# Editing a nanobody against D-lactate dehydrogenase

The target is bacterial fermentative D-lactate dehydrogenase, possibly a single domain of it: MRITLFSSKTYDRDSFLAANRPHGFELHFLEARLDPDTATLAAGAEVVCPFVNDVLSAPVLEKLAAGGTRLIALRSAGYNHVDLACAQRLGLPVVRVPAYSPHAVAEHTVALILGKGDRFIFRTSS

The starting binder is a nanobody (VHH): DVQLVESGGGLVQPGGSLRLSCAASESISSFVFIAWYRQGPGEQRELVAVIYGSGSIDYADSVKGRFTISRDNAKNMVYLLMSNLRPEDTAVYYCNRNPRGPWGQGTQVTVSS

The site on the target comprises helix residues Glu62, Lys63, Ala65, Ala66, Cys86, Arg89 and Leu90, with loop residues around Thr69, Arg70, Gly91 and Pro93. Numbering runs sequentially along each chain, without an antibody numbering scheme. All structures and binding outcomes here are computed predictions, never laboratory measurements.

Every edit is to the binder. Each mutant is made from, and compared with, the parent sequence, meaning the best design so far.

## Valine 32 to serine

The binder's Val32, in CDR1, rests against the target's Glu62 and Leu90. Relative to the parent sequence, would serine be expected to raise or lower binding?

Result: Raise it, most likely, and this mutant becomes the parent sequence. Ser32 keeps Glu62 but leaves Leu90. Elsewhere, the binder's Pro99 reaches target Ala65, and its Arg100 hydrogen-bonds to the target's Gly91 backbone. A smaller side chain may let this particular set of loops settle closer.

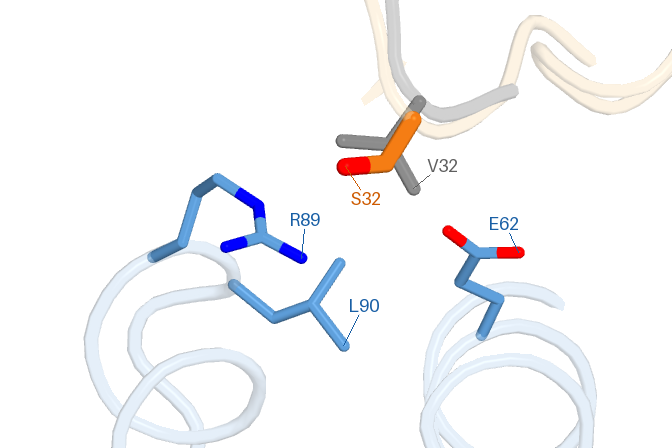
Valine 32 to serine is shown beside Glu62, Arg89 and Leu90, with the old side chain gray, the new one orange and target residues blue. In every panel, a dashed line is a polar contact in that particular model; the text goes by what most predictions agree on, which may be fewer bonds.

## Valine 50 to threonine, arginine 100 to phenylalanine

Val50, in CDR2, contacts target Ala66. Arg100, in CDR3, lies along target Arg70 and bonds to the Gly91 backbone. Do these edits improve predicted binding, or are they a liability?

Result: They're a liability in the model. Thr50 only grazes Ala66, while Phe100 lies against Gly68, Thr69 and Arg70 without the Gly91 bond. Either loss could be responsible.

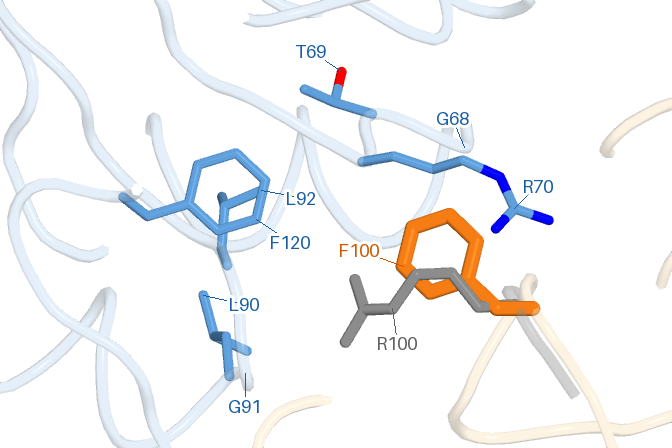
Arginine 100 to phenylalanine is shown near target Gly68, Thr69, Arg70 and Gly91.

## Proline 99 to leucine, arginine 100 to asparagine

In CDR3, Pro99 touches target Ala65 and Gly68, and Arg100 meets Arg70 and Gly91. Do these edits reduce how well the binder is predicted to hold on?

Result: No, the predicted hold becomes firmer, and both edits join Ser32 in the parent sequence. Leu99 makes only light contact with Ala65, Ala66, Gly68 and Arg70. Asn100 hydrogen-bonds to Arg70 and the Gly91 backbone. A neutral amide plausibly suits the positive Arg70 better than another arginine does, though neither edit is tested alone.

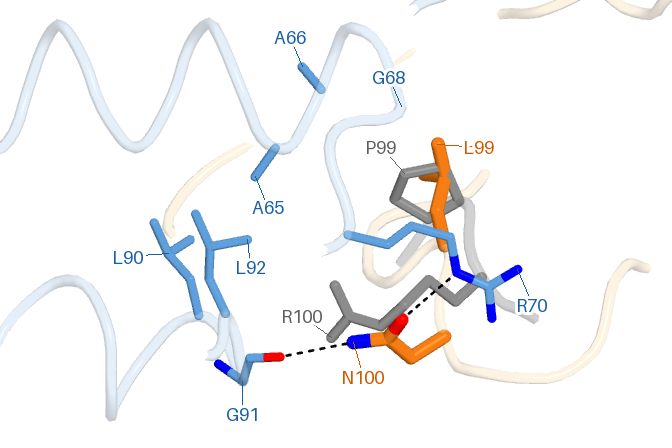
Proline 99 to leucine and arginine 100 to asparagine are shown near target Ala65, Ala66, Arg70 and Gly91.

## Serine 32 to isoleucine, aspartate 58 to threonine, leucine 99 to isoleucine

Ser32 touches target Glu62, Asp58 in CDR2 forms a salt bridge with Lys63, and Leu99 skims the surface around Ala65. Would these edits be expected to raise or lower binding?

Result: Lower it sharply, most likely. The model cannot place this mutant reliably. Threonine removes the salt bridge's negative charge, but either isoleucine could also be at fault.

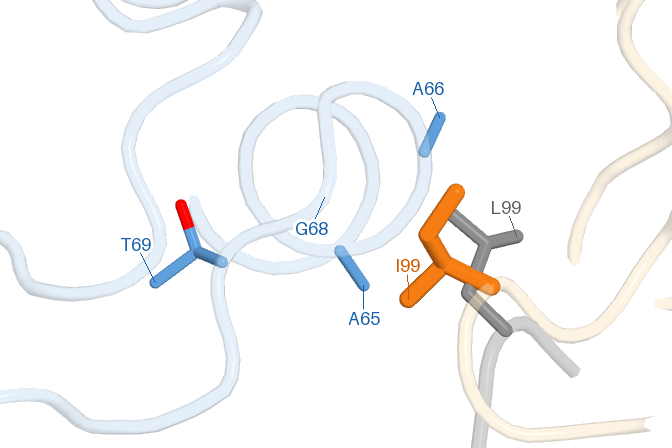
Leucine 99 to isoleucine is shown near target Ala65, Ala66, Gly68 and Thr69.

## Phenylalanine 33 to valine, leucine 99 to phenylalanine, asparagine 100 to glutamine

Phe33, in CDR1, covers target Ala65, Ala66 and Leu90. Leu99 sits loosely nearby, and Asn100 bonds to Arg70 and Gly91. Do these edits improve modelled binding, or are they a liability?

Result: They're a severe liability, leaving no dependable predicted complex. Valine may underfill the hydrophobic patch, and the longer glutamine may overshoot its partners, but the effects cannot be separated.

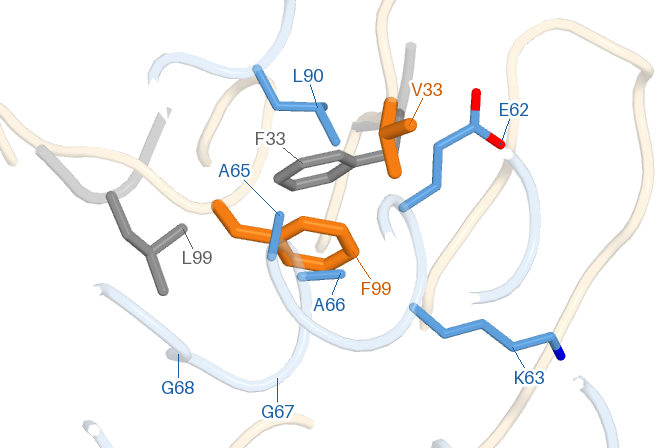
Phenylalanine 33 to valine and leucine 99 to phenylalanine are overlaid on the parent's pose near target Ala65, Ala66, Gly68 and Leu90.

## Serine 32 to aspartate, phenylalanine 33 to glutamate, aspartate 58 to glycine

Ser32 meets target Glu62, Phe33 covers the hydrophobic patch, and Asp58 pairs with Lys63. Do these edits loosen the predicted hold?

Result: Yes, the predicted hold is greatly reduced, and the binder's placement becomes uncertain. The likely problems are new negative charges beside Glu62, one of them over nonpolar surface, and the missing partner for Lys63.

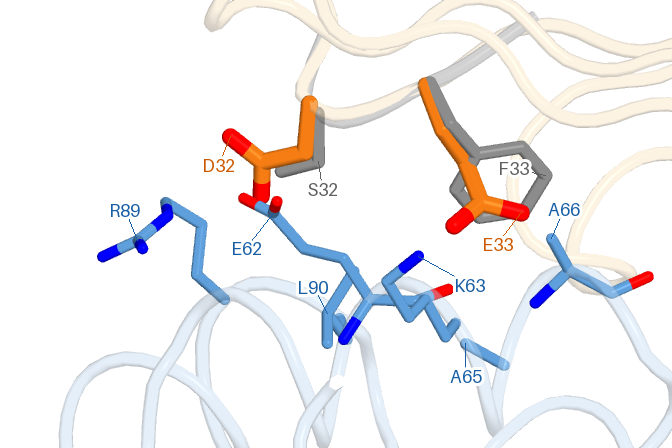
Serine 32 to aspartate and phenylalanine 33 to glutamate are overlaid on the parent's pose near target Glu62, Ala65, Ala66 and Leu90.

## Phenylalanine 33 to isoleucine

The Phe33 ring rests on target Ala65, Ala66 and Leu90. Would isoleucine be expected to raise or lower binding?

Result: Lower it by a wide margin, most likely. No trustworthy arrangement emerges. Isoleucine is also hydrophobic, so its smaller, branched shape may fit poorly in the company of the binder's Ser32 and Leu99.

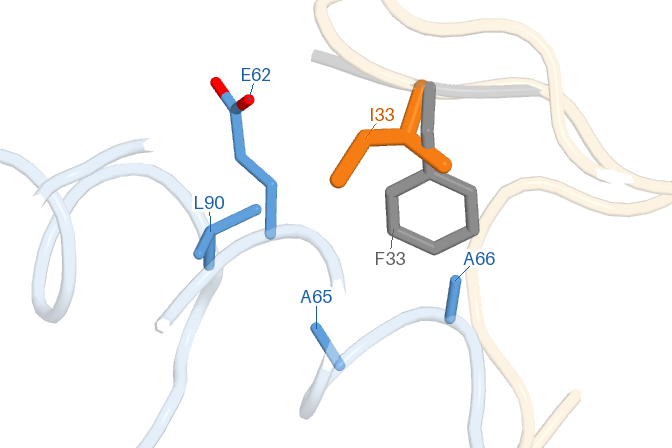
Phenylalanine 33 to isoleucine is overlaid on the parent's pose near target Glu62, Ala65, Ala66 and Leu90.

## Serine 32 to proline, asparagine 100 to arginine

Ser32 contacts target Glu62, while Asn100 hydrogen-bonds to Arg70 and Gly91. Do these edits improve predicted binding, or are they a liability?

Result: They're a major liability, and the model settles on no convincing complex. Proline may distort CDR1, and arginine returns a positive charge to the vicinity of Arg70. Earlier designs dock with Arg100, so that residue alone is an incomplete explanation.

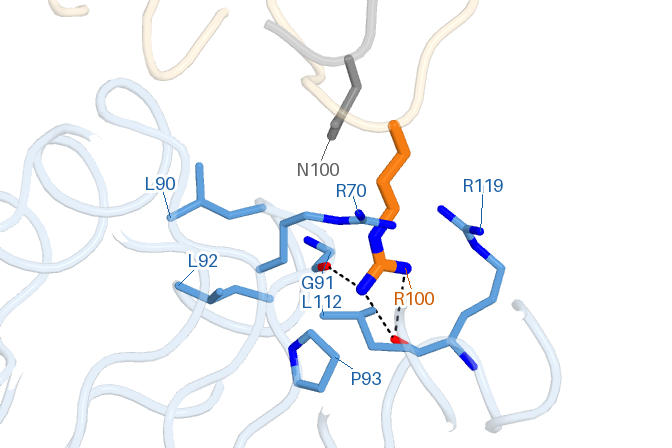
Asparagine 100 to arginine is shown near target Arg70, Leu90, Gly91 and Pro93.

## Phenylalanine 33 to histidine, tyrosine 52 to tryptophan

Phe33 covers target Ala65, Ala66 and Leu90, and Tyr52, in CDR2, lies against Glu62 and Lys63. Do these edits weaken the binder's modelled grip?

Result: Yes, the modelled grip is far weaker, with no reliable docking. Both positions stay aromatic, but histidine may be too polar for the patch, or tryptophan too bulky against the helix.

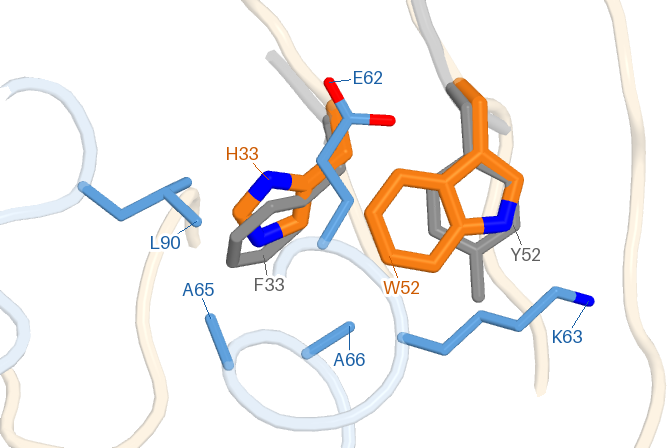
Phenylalanine 33 to histidine and tyrosine 52 to tryptophan are overlaid on the parent's pose near target Glu62, Lys63, Ala66 and Leu90.

## Valine 50 to methionine, tyrosine 52 to lysine

Val50 now just brushes target Ala66, and Tyr52 leans on Glu62 and Lys63. Would these CDR2 edits be expected to raise or lower binding?

Result: Lower it greatly, most likely. The binder moves to a different pose, with Met50 against target Val55 and Lys52 faintly touching Asp35 and Asn53. This suggests that the old residues help seat it at the original site.

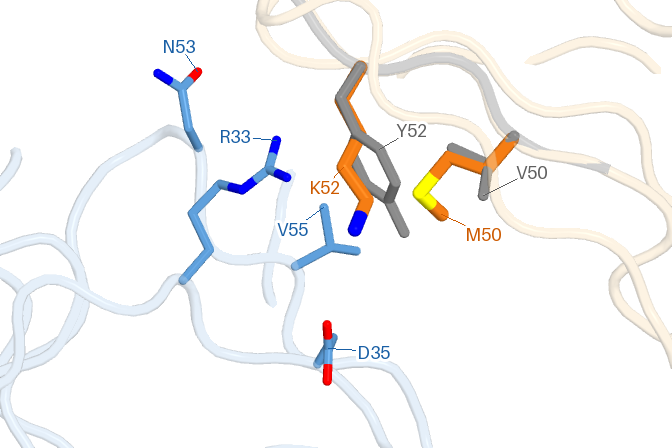
Valine 50 to methionine and tyrosine 52 to lysine are shown near target Asp35, Asn53 and Val55, with the old binder laid onto the mutant's pose.

## Phenylalanine 33 to tyrosine, leucine 99 to phenylalanine

Phe33 sits on the target's hydrophobic patch, and Leu99 lightly touches Ala65, Ala66, Gly68 and Arg70. Do these edits improve computed binding, or are they a liability?

Result: They're a liability in the prediction. Tyr33 keeps Ala65, Ala66 and Leu90, but Phe99 touches only Gly68, and the binder's Asn100 loses its bond to Gly91. The ring at 99 may displace CDR3, although tyrosine's added hydroxyl could also contribute.

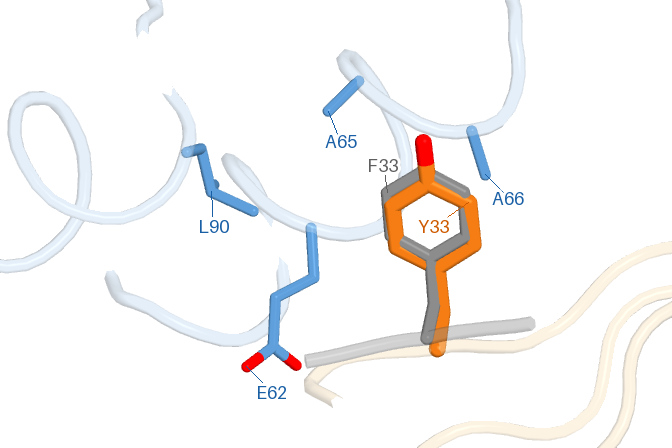
Phenylalanine 33 to tyrosine is shown near target Glu62, Ala65, Ala66 and Leu90.

## Serine 32 to valine

Ser32 touches target Glu62, and this edit restores the starting residue. Does it reduce how well the binder is predicted to hold on?

Result: Yes, the predicted hold is much reduced. Val32 keeps Glu62 and regains Leu90, so the contacts do not explain the drop. The result does agree with the first mutant: alongside the binder's Phe33, serine fares better than valine.

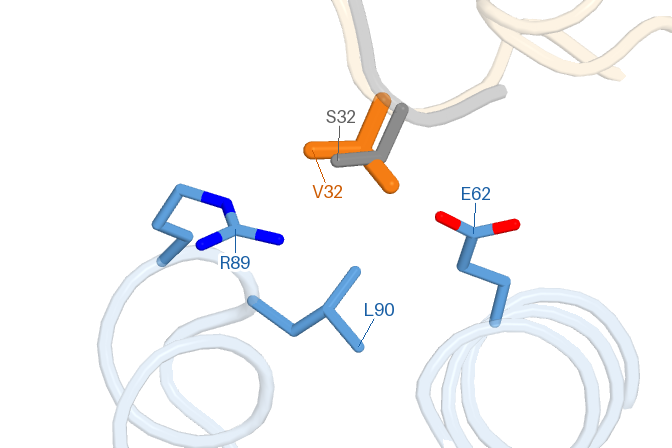
Serine 32 to valine is shown near target Glu62, Arg89 and Leu90.

## Serine 32 to valine, phenylalanine 33 to isoleucine, leucine 99 to proline

Ser32 contacts target Glu62, Phe33 covers Ala65, Ala66 and Leu90, and Leu99 makes glancing contacts nearby. Would these edits together be expected to raise or lower binding?

Result: Raise it, most likely, and all three enter the parent sequence, which keeps Asn100. Val32 meets target Glu62, Arg89 and Leu90, Ile33 adds Glu62 to the patch it covers, and Pro99 rests on Ala65 and Thr69.

Elsewhere, the binder's Leu47 reaches target Ala66, its Gly53 backbone hydrogen-bonds to Glu62, and its Asn100 gains a bond to the Arg70 backbone. The salt bridge from Asp58 to target Lys63 disappears.

Val32 and Ile33 each fare far worse alone, so the gain depends on the combination. Perhaps the smaller isoleucine makes room for valine while proline stiffens CDR3, letting the binder sit more snugly.

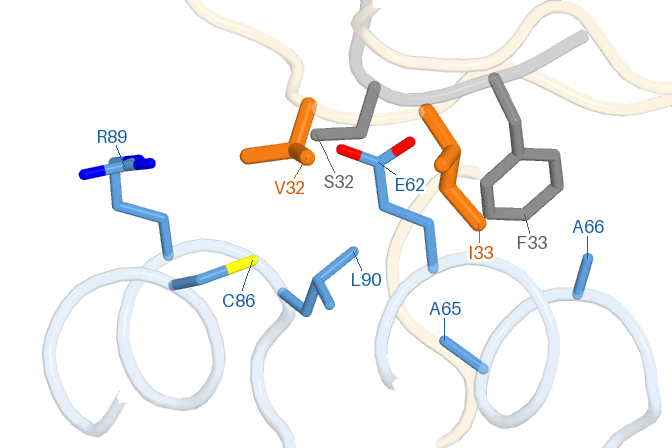
Serine 32 to valine and phenylalanine 33 to isoleucine are shown near target Glu62, Ala65, Ala66, Arg89 and Leu90.

## Tyrosine 52 to arginine

Tyr52 lies against the target's oppositely charged Glu62 and Lys63. Does arginine improve predicted binding, or is it a liability?

Result: It's a severe liability, with no credible placement in the model. Arginine could in principle pair with Glu62, but it may repel Lys63, and it gives up the tyrosine ring. This single edit shows that the prediction depends heavily on position 52.

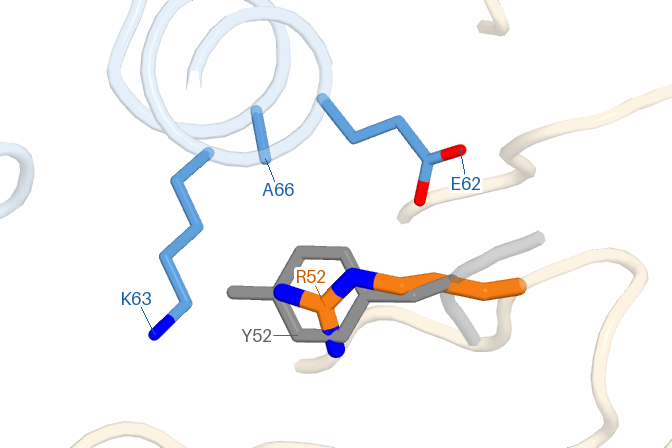
Tyrosine 52 to arginine is overlaid on the parent's pose near target Glu62, Lys63 and Ala66.

## Isoleucine 33 to valine, valine 50 to isoleucine, proline 99 to tyrosine

Ile33 touches target Glu62, Ala65, Ala66 and Leu90, Val50 touches Ala66, and Pro99 touches Ala65 and Thr69. Do these edits loosen the predicted hold?

Result: Yes, the predicted hold is far looser, and the complex cannot be modelled with confidence. Valine may leave a gap at 33, while the larger residues at 50 and 99 may crowd the helix. No one edit can be singled out.

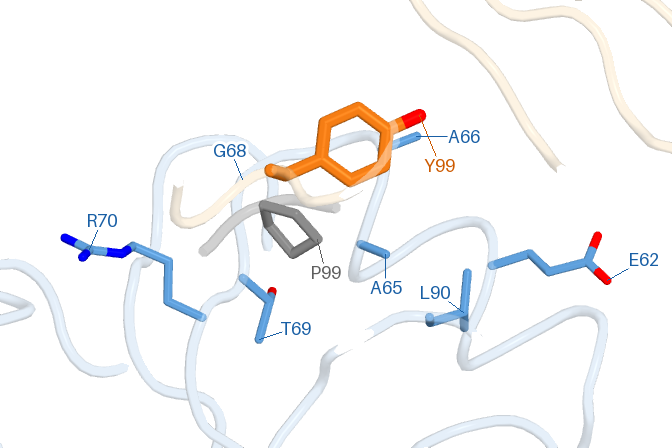
Proline 99 to tyrosine is overlaid on the parent's pose near target Ala65, Gly68, Thr69 and Arg70.

## Isoleucine 33 to phenylalanine, tyrosine 52 to valine, asparagine 98 to threonine

Ile33 covers the hydrophobic patch, Tyr52 meets target Glu62 and Lys63, and Asn98, in CDR3, grazes Leu90 and Gly91. Would these edits be expected to raise or lower binding?

Result: Lower it steeply, most likely, with no well-defined docking. Losing Tyr52 is a plausible cause. The mutant also recreates the less favorable pairing of Val32 with Phe33, and the part played by Thr98 is unknown.

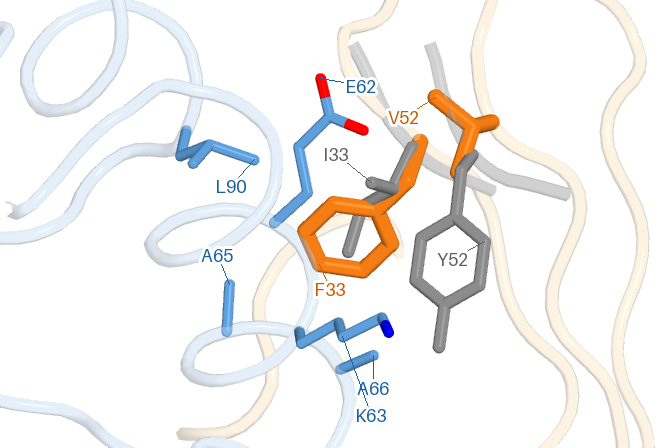
Isoleucine 33 to phenylalanine and tyrosine 52 to valine are overlaid on the parent's pose near target Glu62, Lys63, Ala66 and Leu90.

## Valine 32 to isoleucine, glycine 53 to serine

Val32 contacts target Glu62, Arg89 and Leu90, and the backbone of Gly53, in CDR2, bonds to Glu62. Do these edits improve modelled binding, or are they a liability?

Result: They're a liability in the model. Ile32 keeps the same partners, and Ser53 keeps the backbone bond while adding a side-chain bond to Glu62. These contacts do not account for the decline, though added bulk in a snug spot might.

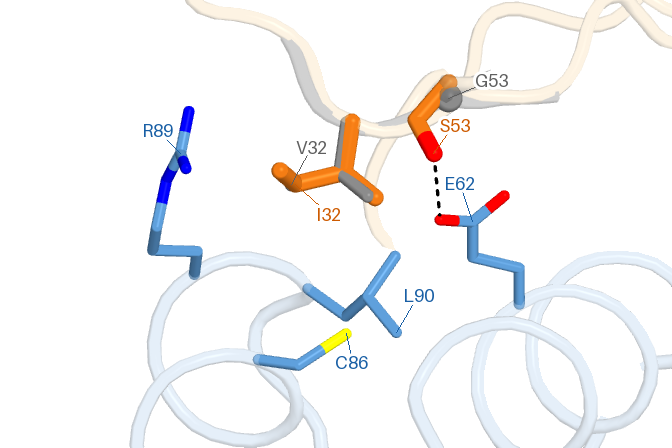
Valine 32 to isoleucine and glycine 53 to serine are shown near target Glu62, Cys86, Arg89 and Leu90.

## The best design

The best design is the mutant combining Val32, Ile33, Pro99 and Asn100: DVQLVESGGGLVQPGGSLRLSCAASESISSFVIIAWYRQGPGEQRELVAVIYGSGSIDYADSVKGRFTISRDNAKNMVYLLMSNLRPEDTAVYYCNRNPNGPWGQGTQVTVSS

Its predicted binding is far better than the starting binder's, and its interface is modelled with confidence. Positions 32 and 99 are back at their original residues, so the net edits are just phenylalanine 33 to isoleucine and arginine 100 to asparagine.

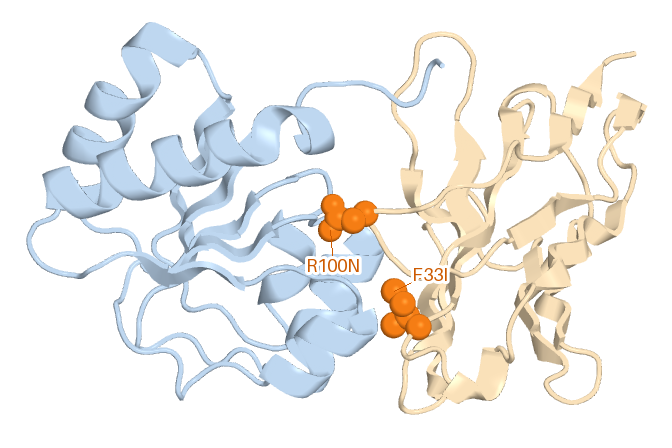
The final complex shows the target in pale blue and the binder in pale orange, with side chains that differ from the start as orange spheres.

## What this target wants from a binder

The predictions favor compact hydrophobic side chains over the target's Ala65, Ala66 and Leu90. The binder's Val32, Ile33 and Pro99 supply these as a set, whereas Phe33 does better with serine at 32. Leu47 and Val50 also cover target Ala66, whose backbone takes a hydrogen bond from the framework's Tyr37.

Around that patch, the predictions favor tyrosine at 52 against target Glu62 and Lys63, glycine at 53 bonding to Glu62, and a short neutral amide at 100 bonding to Arg70 and Gly91. The Asp58 salt bridge is dispensable in the best pose.

They disfavor replacing Tyr52, notably with a positive residue. Mutants with acidic residues at 32 and 33, valine or polar residues at 33, or aromatic rings at 99 or 100 also fare worse, though always alongside other edits. Neighboring positions are best judged together, since an extra contact does not ensure better predicted binding.